# Fitting a nanobody to the acidic helices of FliT

This site on the flagellar protein FliT from Cerasibacillus posed a mixed chemical problem. Its helices displayed glutamates and aspartates right beside leucines and a phenylalanine, so a binder had to cover the greasy side chains without stranding the neighbouring carboxylates away from water.

Target sequence: MQAVQVVYELTLDMLHLLQKRQHIERHDVIEQLTHFIEEREQVLRKLSPPYSQDELKIGQKIISLNKLIEQEMYALFTELKQDMKQTKRQRKSTHSYVNPYRSVQTNDGMFMDQKK

Starting nanobody (VHH, 125 residues): QVQLQESGGGLVQAGGSLRLSCAASGRTIRIQRMGWFRQAPGKEREFVATISVFSGLTYYTDSVKGRFTISRDNAKNTVYLQMNSLKPDDTAVYYCAAATSLSADIDDPNAYDYWGQGTQVTVSS

Folding the sequences together gives this model.
């Protein structure tokens, strides 16, 4: 199988992994994604110009898939940041709850739990 | 870490059909490809069909195209080989195989990291 075709299939598999990530444990997603990236980089080193017409056609498909992967990677990074914020928030919330004194008053509006 | 278990082999007359199953268990997230190889007595193990786990892309050796269909049930981590219009030349031990890499040749047994014990398919004339 030609190297450019292998890159295409790795790229497609990366996209499907990312699109289905909500059904997979986060650490498993990261581990498999890292493996795909490494494997794709190794295969890419086998490609060099000049490229055939078939390689150029497949390359255009890879470029299109990479754009989708970039969107999914950005979404994943955002989810990781939210998980980190949620962990911090849970620690503060647990500490405040153990101290039964609740914070209730701030500025002009609170969207927080009414059980303060 | 991964175990593969085949089933569905047997004796069938030429022109008949069989469906092989291969169930994967253990840490299956690293599996990128599952497929089937076969080995007739006195011959080397040969590629039959393979499927990409994440994308579902399929590949077949020429001698089975149009007669065999590989498919996968993601919920059960199970791959199937539907074999129709069977010929005596299809007689072999069929092995399920799984790979954790796509970068090697799909028809090279050395590209597959895990193997089942095999199931006998015998096609009589």
């Amino acid at each position: 199988m030609q190297a450019v075709q292998v890159v295409y299939e790795l790229t497609l598999d990366m996209l499907h992994l990312l699109q289905k990530r909500q059904h997979i444990e986060r650490h498993d997603v990261i581990e498999q994604l890292t493996h795909f990236i490494e494997e794709r980089e190794q295969v890419l080193r086998k490609l060099s110009p000049p490229y055939s017409q078939d390689e150029l056609k497949i390359g255009q498909k890879i470029i299109s898939l990479n754009k989708l992967i970039e969107q999914e990677m950005y979404a994943l990074f955002t989810e990781l940041k939210q998980d980190m914020k949620q962990t911090k928030r849970q620690r503060k919330s647990t500490h405040s709850y153990v101290n039964p004194y609740r914070s209730v008053q701030t500025n002009d509006g609170m969207f927080m739990d009414q059980k303060k | 870490q991964v175990q593969l278990q085949e089933s569905g082999g047997g004796l069938v007359q030429a022109g008949g059909s069989l469906r092989l199953s291969c169930a994967a268990s253990g840490r299956t997230i690293r599996i990128q490809r599952m497929g089937w190889f076969r080995q007739a007595p006195g011959k080397e193990r040969e590629f039959v069909a393979t499927i990409s786990v994440f994308s579902g892309l399929t590949y077949y050796t020429d001698s089975v195209k149009g007669r065999f269909t590989i498919s996968r049930d993601n919920a059960k981590n199970t791959v199937y080989l539907q074999m129709n219009s069977l010929k005596p030349d299809d007689t072999a031990v069929y092995y399920c195989a799984a790979a954790t890499s796509l970068s090697a040749d799909i028809d090279d047994p050395n590209a597959y990291d895990y193997w089942g014990q095999g199931t006998q398919v015998t096609v009589s004339s």

Nothing was measured in a lab; every structure and outcome came from a computational prediction. Numbering runs sequentially along each chain and follows no antibody scheme. Each candidate was built on the best design so far, called the parent sequence, and all substitutions were in the binder.

## Around target E9, H35 and E39

The first candidate combined Y to F at position 59 in CDR2 with S to L at position 103 in CDR3. Y59 had hydrogen-bonded to target E9, while S103 had bonded to target E39 through both backbone and side chain. This variant was expected to show far weaker binding than the parent sequence. F59 still rested against target E9 and L103 lay against target E39 and Q42, but the hydrogen bonds were gone. Depriving a carboxylate of a donor may have been the cost, though neither substitution could be singled out.

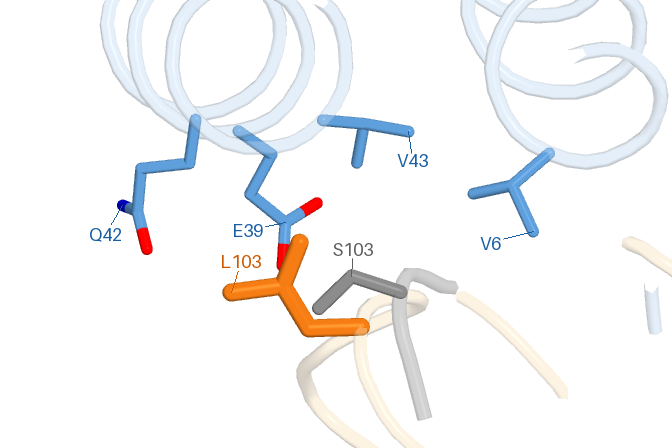
S to L at position 103 near target V6, E39, Q42 and V43, with the old side chain gray, the new one orange and target residues blue. These views use one predicted model apiece and draw its polar contacts as dashes; the discussion ignores those that don't recur across predictions.

Next came R to G at position 30 in CDR1 and S to V at position 52 in CDR2. R30 had hydrogen-bonded to target Q32 and H35, whereas S52 had only grazed target E9 and D13. Engineered into the parent sequence, the pair greatly loosened predicted binding. No reliable complex emerged, so the contacts could not explain the loss.

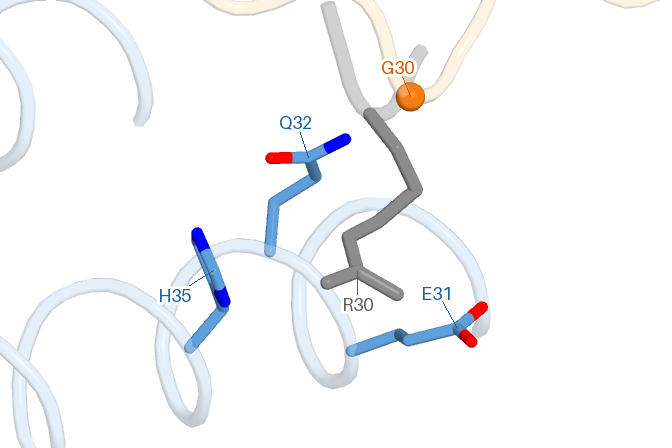
R to G at position 30, beside target E31, Q32 and H35.

Another candidate carried R to N at position 30 and R to Y at position 33. These CDR1 arginines had reached different patches, R30 meeting target Q32 and H35, and R33 forming a salt bridge with target E9. Set against the parent sequence, the variant was a much weaker binder in the model. Its placement was uncertain, but removing so much positive charge opposite an acidic surface was a plausible cause.

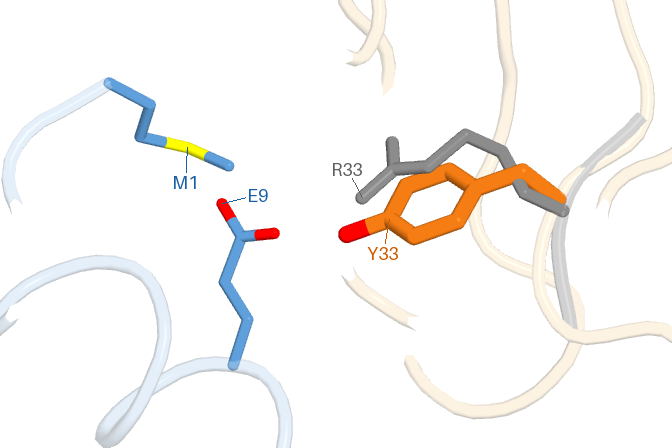
R to Y at position 33, laid onto the earlier design's pose near target M1 and E9.

## The patch around target L17 and F36

R to G at position 33 was paired with F to M at position 54. R33 had bridged to target E9, and the CDR2 ring of F54 had nestled among target D13, L17, Q32 and F36. In terms of predicted binding, these substitutions made the nanobody far inferior to the parent sequence. The model gave no dependable arrangement. Losing the charge, trading a flat ring for a flexible chain, or both could have been responsible.

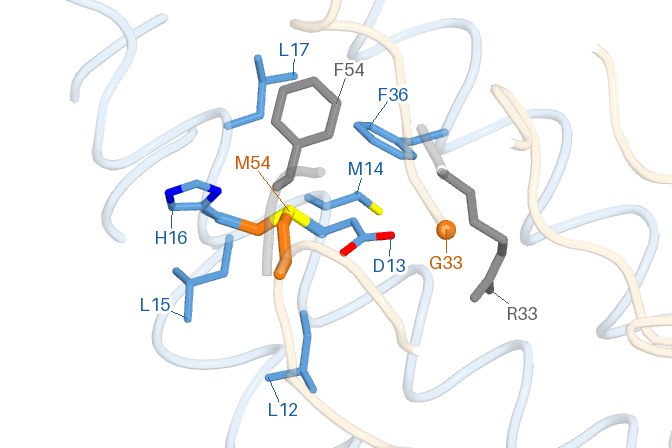
F to M at position 54 and R to G at position 33, with target residues including D13, L17 and F36.

The following candidate took Q to A at position 32 in CDR1 and S to W at position 52. Binder Q32 had leaned on target F36, and S52 had sat at the fringe of target E9 and D13. On a quick pass, the pair seemed to hurt computed binding badly. The nanobody could not be placed with confidence. Tryptophan may have been too bulky for a serine's space, although alanine also offered less surface to target F36.

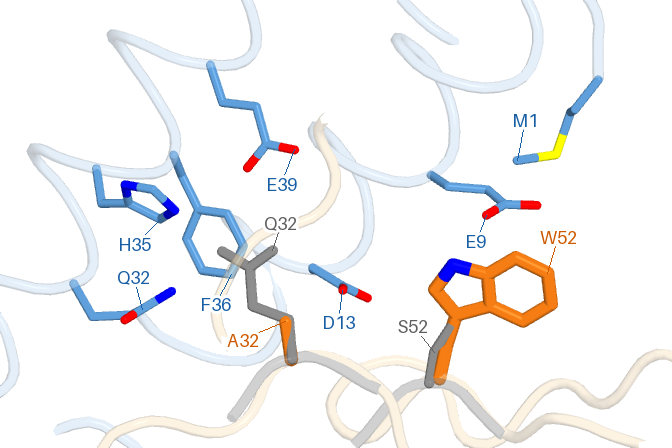
S to W at position 52 and Q to A at position 32, laid onto the earlier design's pose near target E9, D13 and F36.

F to N at position 54 was then tried with S to I at position 101 in CDR3. F54 had covered target L17 and F36, and S101 had hydrogen-bonded to target E39. The variant was predicted to bind far more weakly than the parent sequence. Its geometry remained unresolved, but either change could have been a mismatch, with an amide offered to greasy residues and a hydrocarbon to a carboxylate.

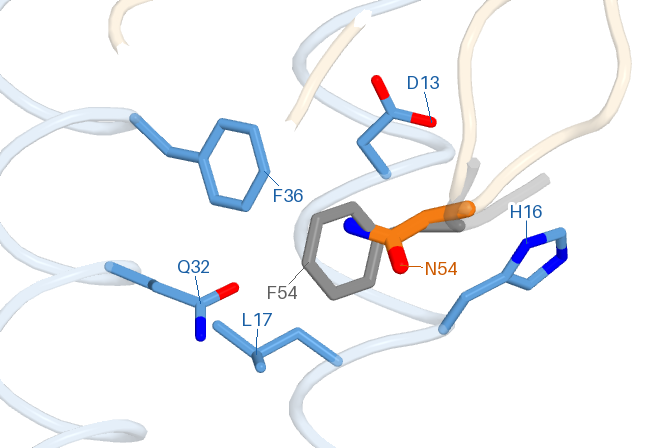
F to N at position 54, among target D13, H16, L17, Q32 and F36.

F to N at position 54 also appeared with I to V at position 106 in CDR3. Unlike the well-embedded F54, I106 had merely brushed target M1. Introducing the pair sharply loosened modelled binding, and again no trustworthy complex formed. Since the valine change was conservative and peripheral, suspicion fell on the missing ring, although this was not isolated.

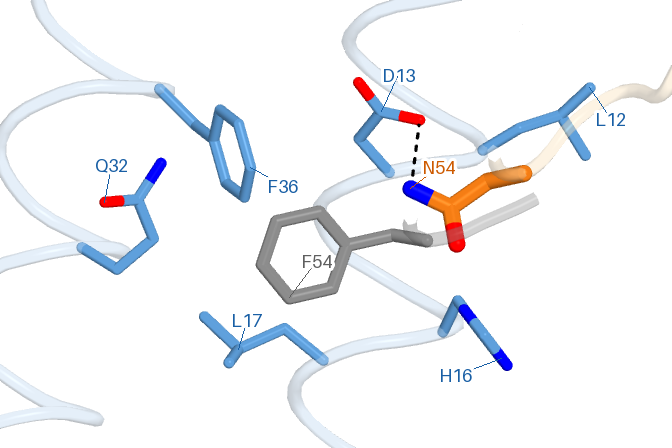
F to N at position 54, with target L12, D13, H16, L17, Q32 and F36.

The next substitutions were Q to H at position 32 and L to Y at position 102 in CDR3. Binder Q32 had touched target F36, while L102 had lain along target E9, L10 and D13, its backbone bonded to target E39. Compared with the parent sequence, this was a weaker predicted binder. Y102 kept the backbone bond, contacted target L10, F36 and E39, and hydrogen-bonded to target D13. H32, however, left target F36 and only skimmed target D13. The tyrosine may have competed with it for space.

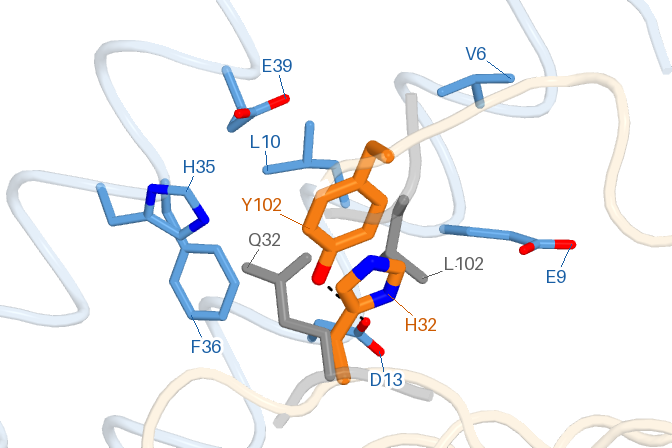
L to Y at position 102 and Q to H at position 32, near target L10, D13, F36 and E39.

## From target D28 across to L12

I to F at position 29 was tested alone. This CDR1 isoleucine had rested on target D28. For binding FliT, the substitution was predicted to leave the nanobody far inferior to the parent sequence. There was no credible pose to inspect, but a rigid ring may not have fitted where the branched chain had.

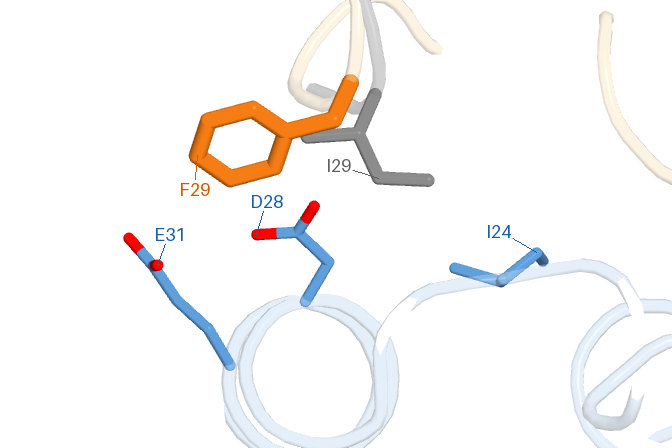
I to F at position 29, beside target I24, D28 and E31.

F to Y at position 54 was combined with S to L at position 103. F54 had contacted target D13, L17, Q32 and F36, and S103 had hydrogen-bonded to target E39. The quick verdict was that the pair seemed to help predicted binding, and it became the parent sequence. Y54 kept the same neighbours, L103 traded the serine's bonds for contact with target E39 and Q42, and binder Q32 gained a hydrogen bond to target H35.

The contacts did not reveal which substitution helped. L103 was evidently acceptable here, which suggested that the first candidate had suffered from losing the Y59 hydroxyl.

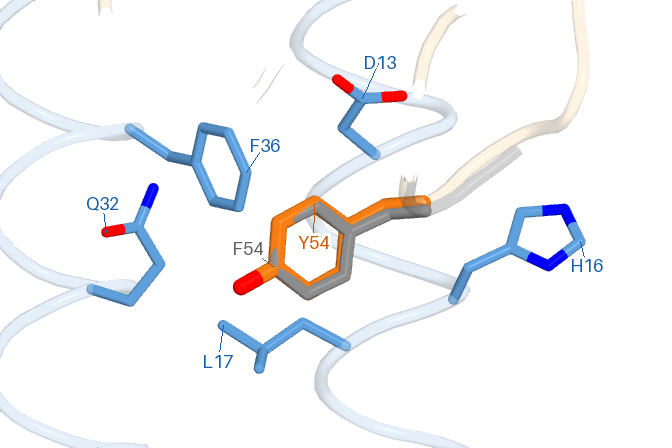
F to Y at position 54, among target D13, H16, L17, Q32 and F36.

On that background came I to Q at position 29 and L to Y at position 57 in CDR2. I29 had by now settled against target I24, D28 and Q32, and L57 against target E9 and L12. The variant was expected to show much weaker binding than the parent sequence. With no convincing complex, added polarity at 29 and added bulk at 57 both remained possible causes.

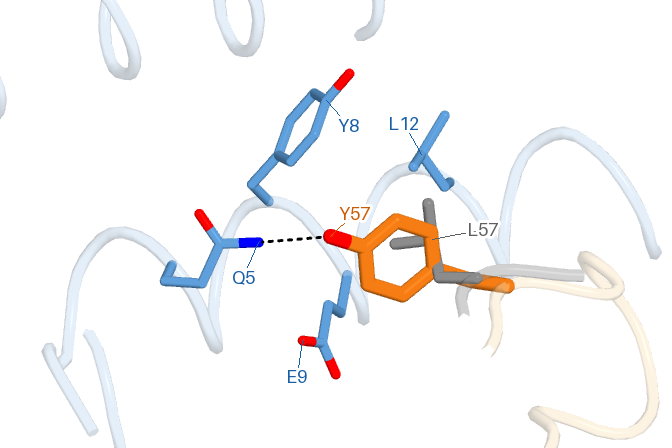
L to Y at position 57, near target Q5, Y8, E9 and L12.

I to L at position 29 was then joined by Y to F at position 54. I29 had touched target I24, D28 and Q32, and Y54 had occupied the patch around target F36. Built into the parent sequence, these changes greatly loosened computed binding. L29 reached only target D28, and binder R27 lost its salt bridge to that residue. F54 kept the ring contacts and added a backbone hydrogen bond to target H16. Isoleucine's shape may have helped seat CDR1, but the missing hydroxyl could also have mattered.

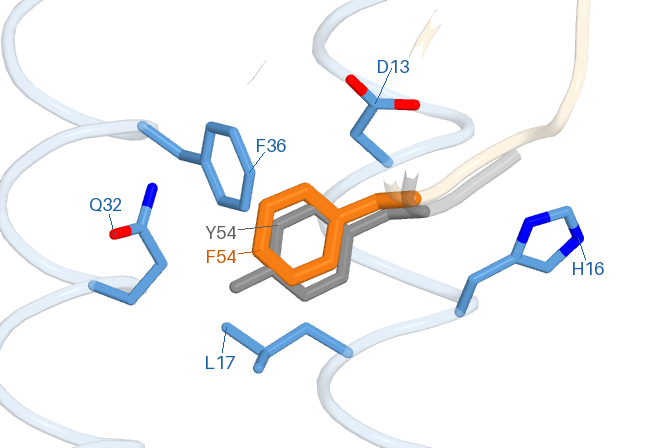
Y to F at position 54, with target D13, H16, L17, Q32 and F36.

## Between target D13 and E39

Q to V at position 32 came with L to R at position 102. In the parent sequence, binder Q32 had hydrogen-bonded to target H35 and E39 and touched target F36, while L102 had contacted target E9 and L10. Set against that parent, the variant was a stronger predicted binder, and both substitutions were carried forward.

V32 retained only the contact with target F36. R102 stretched along target E9, L10 and D13, formed salt bridges with both acids and made a backbone bond to target E39. Arginine probably suited this spot because its hydrocarbon stem could cover the leucine while its charged tip met the carboxylates, though valine's share of the gain was unknown.

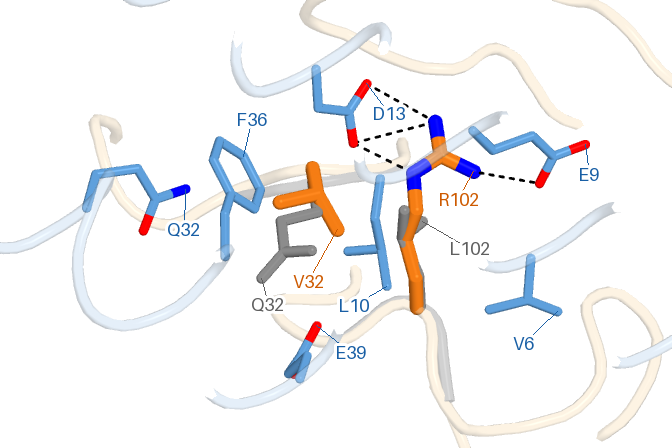
L to R at position 102 and Q to V at position 32, near target E9, L10, D13, F36 and E39.

V to I at position 32 was next paired with L to P at position 103. V32 had rested on target F36, and L103 on target E39. In modelled binding, the result was inferior to the parent sequence. I32 still met target F36, but P103 made no lasting contact. Binder S101 also lost its hydrogen bond to target E39, and binder R102 no longer lay against target E9. These neighbouring losses suggested that proline had distorted CDR3, without clearing the isoleucine.

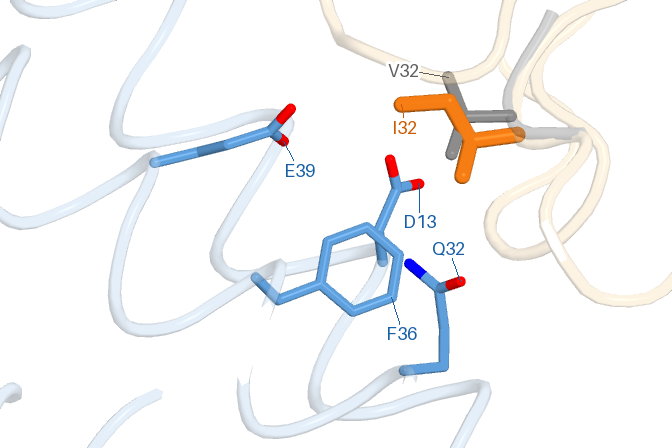
V to I at position 32, with target D13, Q32, F36 and E39.

## Target Q32 and the N terminus

R to G at position 30 was now tried alone, replacing the side chain that had bonded to target Q32 and H35. On a quick look, it seemed binding-neutral in the prediction, and the parent sequence was retained. G30 scarcely reached target Q32, but binder I29, Y54 and L103 picked up packing against target Q32, H16 and Q42, respectively, perhaps compensating. This cast suspicion on V52 in the earlier pairing, although the background had since changed.

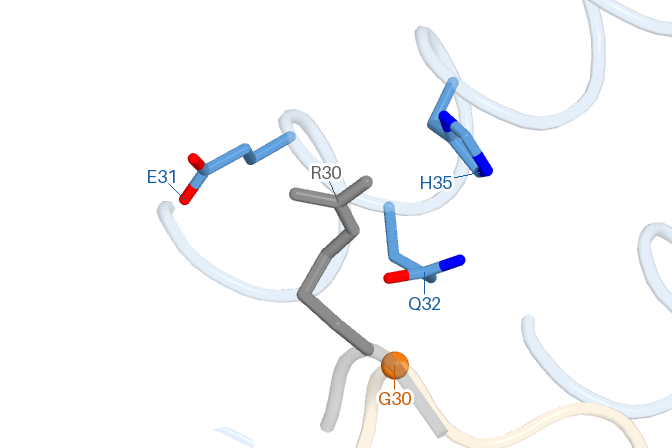
R to G at position 30, near target E31, Q32 and H35.

I to P at position 106 replaced a residue with no persistent target contact. The variant was expected to show stronger binding than the parent sequence, and it took over that role. P106 settled against target M1, binder Y54 gained a hydrogen bond to target Q32, and binder Y59 gained packing against target E9. Proline restricts the backbone, and here it may have steadied a loop shape that suited the target.

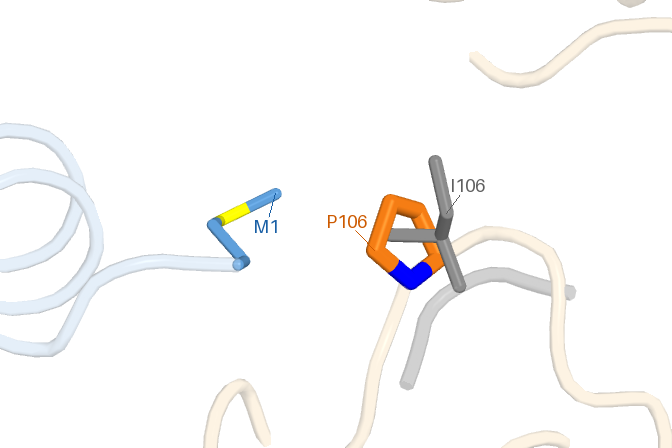
I to P at position 106, beside target M1.

Y to I at position 54 replaced the tyrosine that had contacted target D13, L17, Q32 and F36 and hydrogen-bonded to that glutamine. Engineered into the parent sequence, it greatly loosened predicted binding and was dropped. I54 reached only target D13 and F36, and binder R102 lost its backbone bond to target E39. New hydrogen bonds from binder S52 and S55 to target D13 did not make up the difference. Isoleucine was probably too short to span the patch.

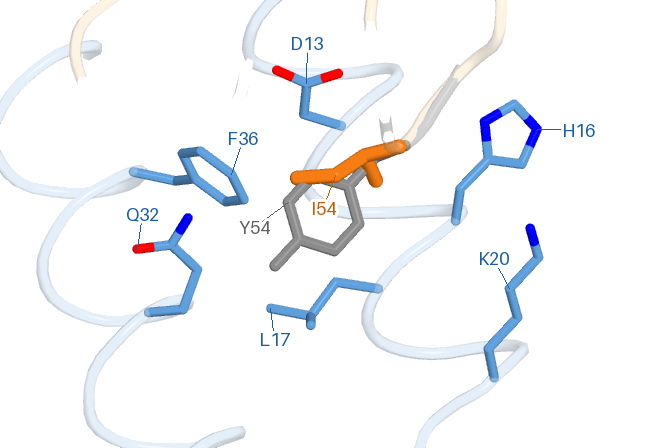
Y to I at position 54, among target D13, H16, L17, K20, Q32 and F36.

## The interface as a whole

The best design carried Q to V at position 32, F to Y at position 54, L to R at position 102, S to L at position 103 and I to P at position 106. It was predicted to bind far better than the start, with a confidently modelled interface.

Final sequence: QVQLQESGGGLVQAGGSLRLSCAASGRTIRIVRMGWFRQAPGKEREFVATISVYSGLTYYTDSVKGRFTISRDNAKNTVYLQMNSLKPDDTAVYYCAAATSRLADPDDPNAYDYWGQGTQVTVSS

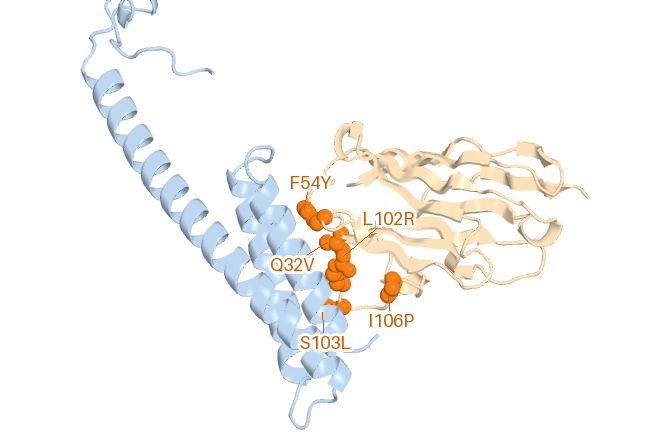
The whole final complex, with the target pale blue, the binder pale orange and side chains that differ from the start as orange spheres.

The predictions favored an aromatic ring at binder position 54, tyrosine in the best design, spanning target L17, Q32 and F36. Around it they favored arginines facing the acids, with binder R102 at target E9 and D13, R33 at target E9, and the unvaried R27 at target D28 and E31. Binder Y59 and S101 supplied hydroxyls to target E9 and E39. Nonpolar binder residues completed the fit, with I29 at target I24 and D28, V32 at target F36, L57 at target L12, L103 at target E39 and P106 at target M1. Binder R30 appeared dispensable despite its contacts.

The clearest things to avoid were isoleucine at binder position 54 and phenylalanine at 29. Paired substitutions argued more tentatively against other replacements of I29, larger side chains at 52 or 57, proline at 103, and removing the charge at 33 or the hydroxyls at 59 and 101.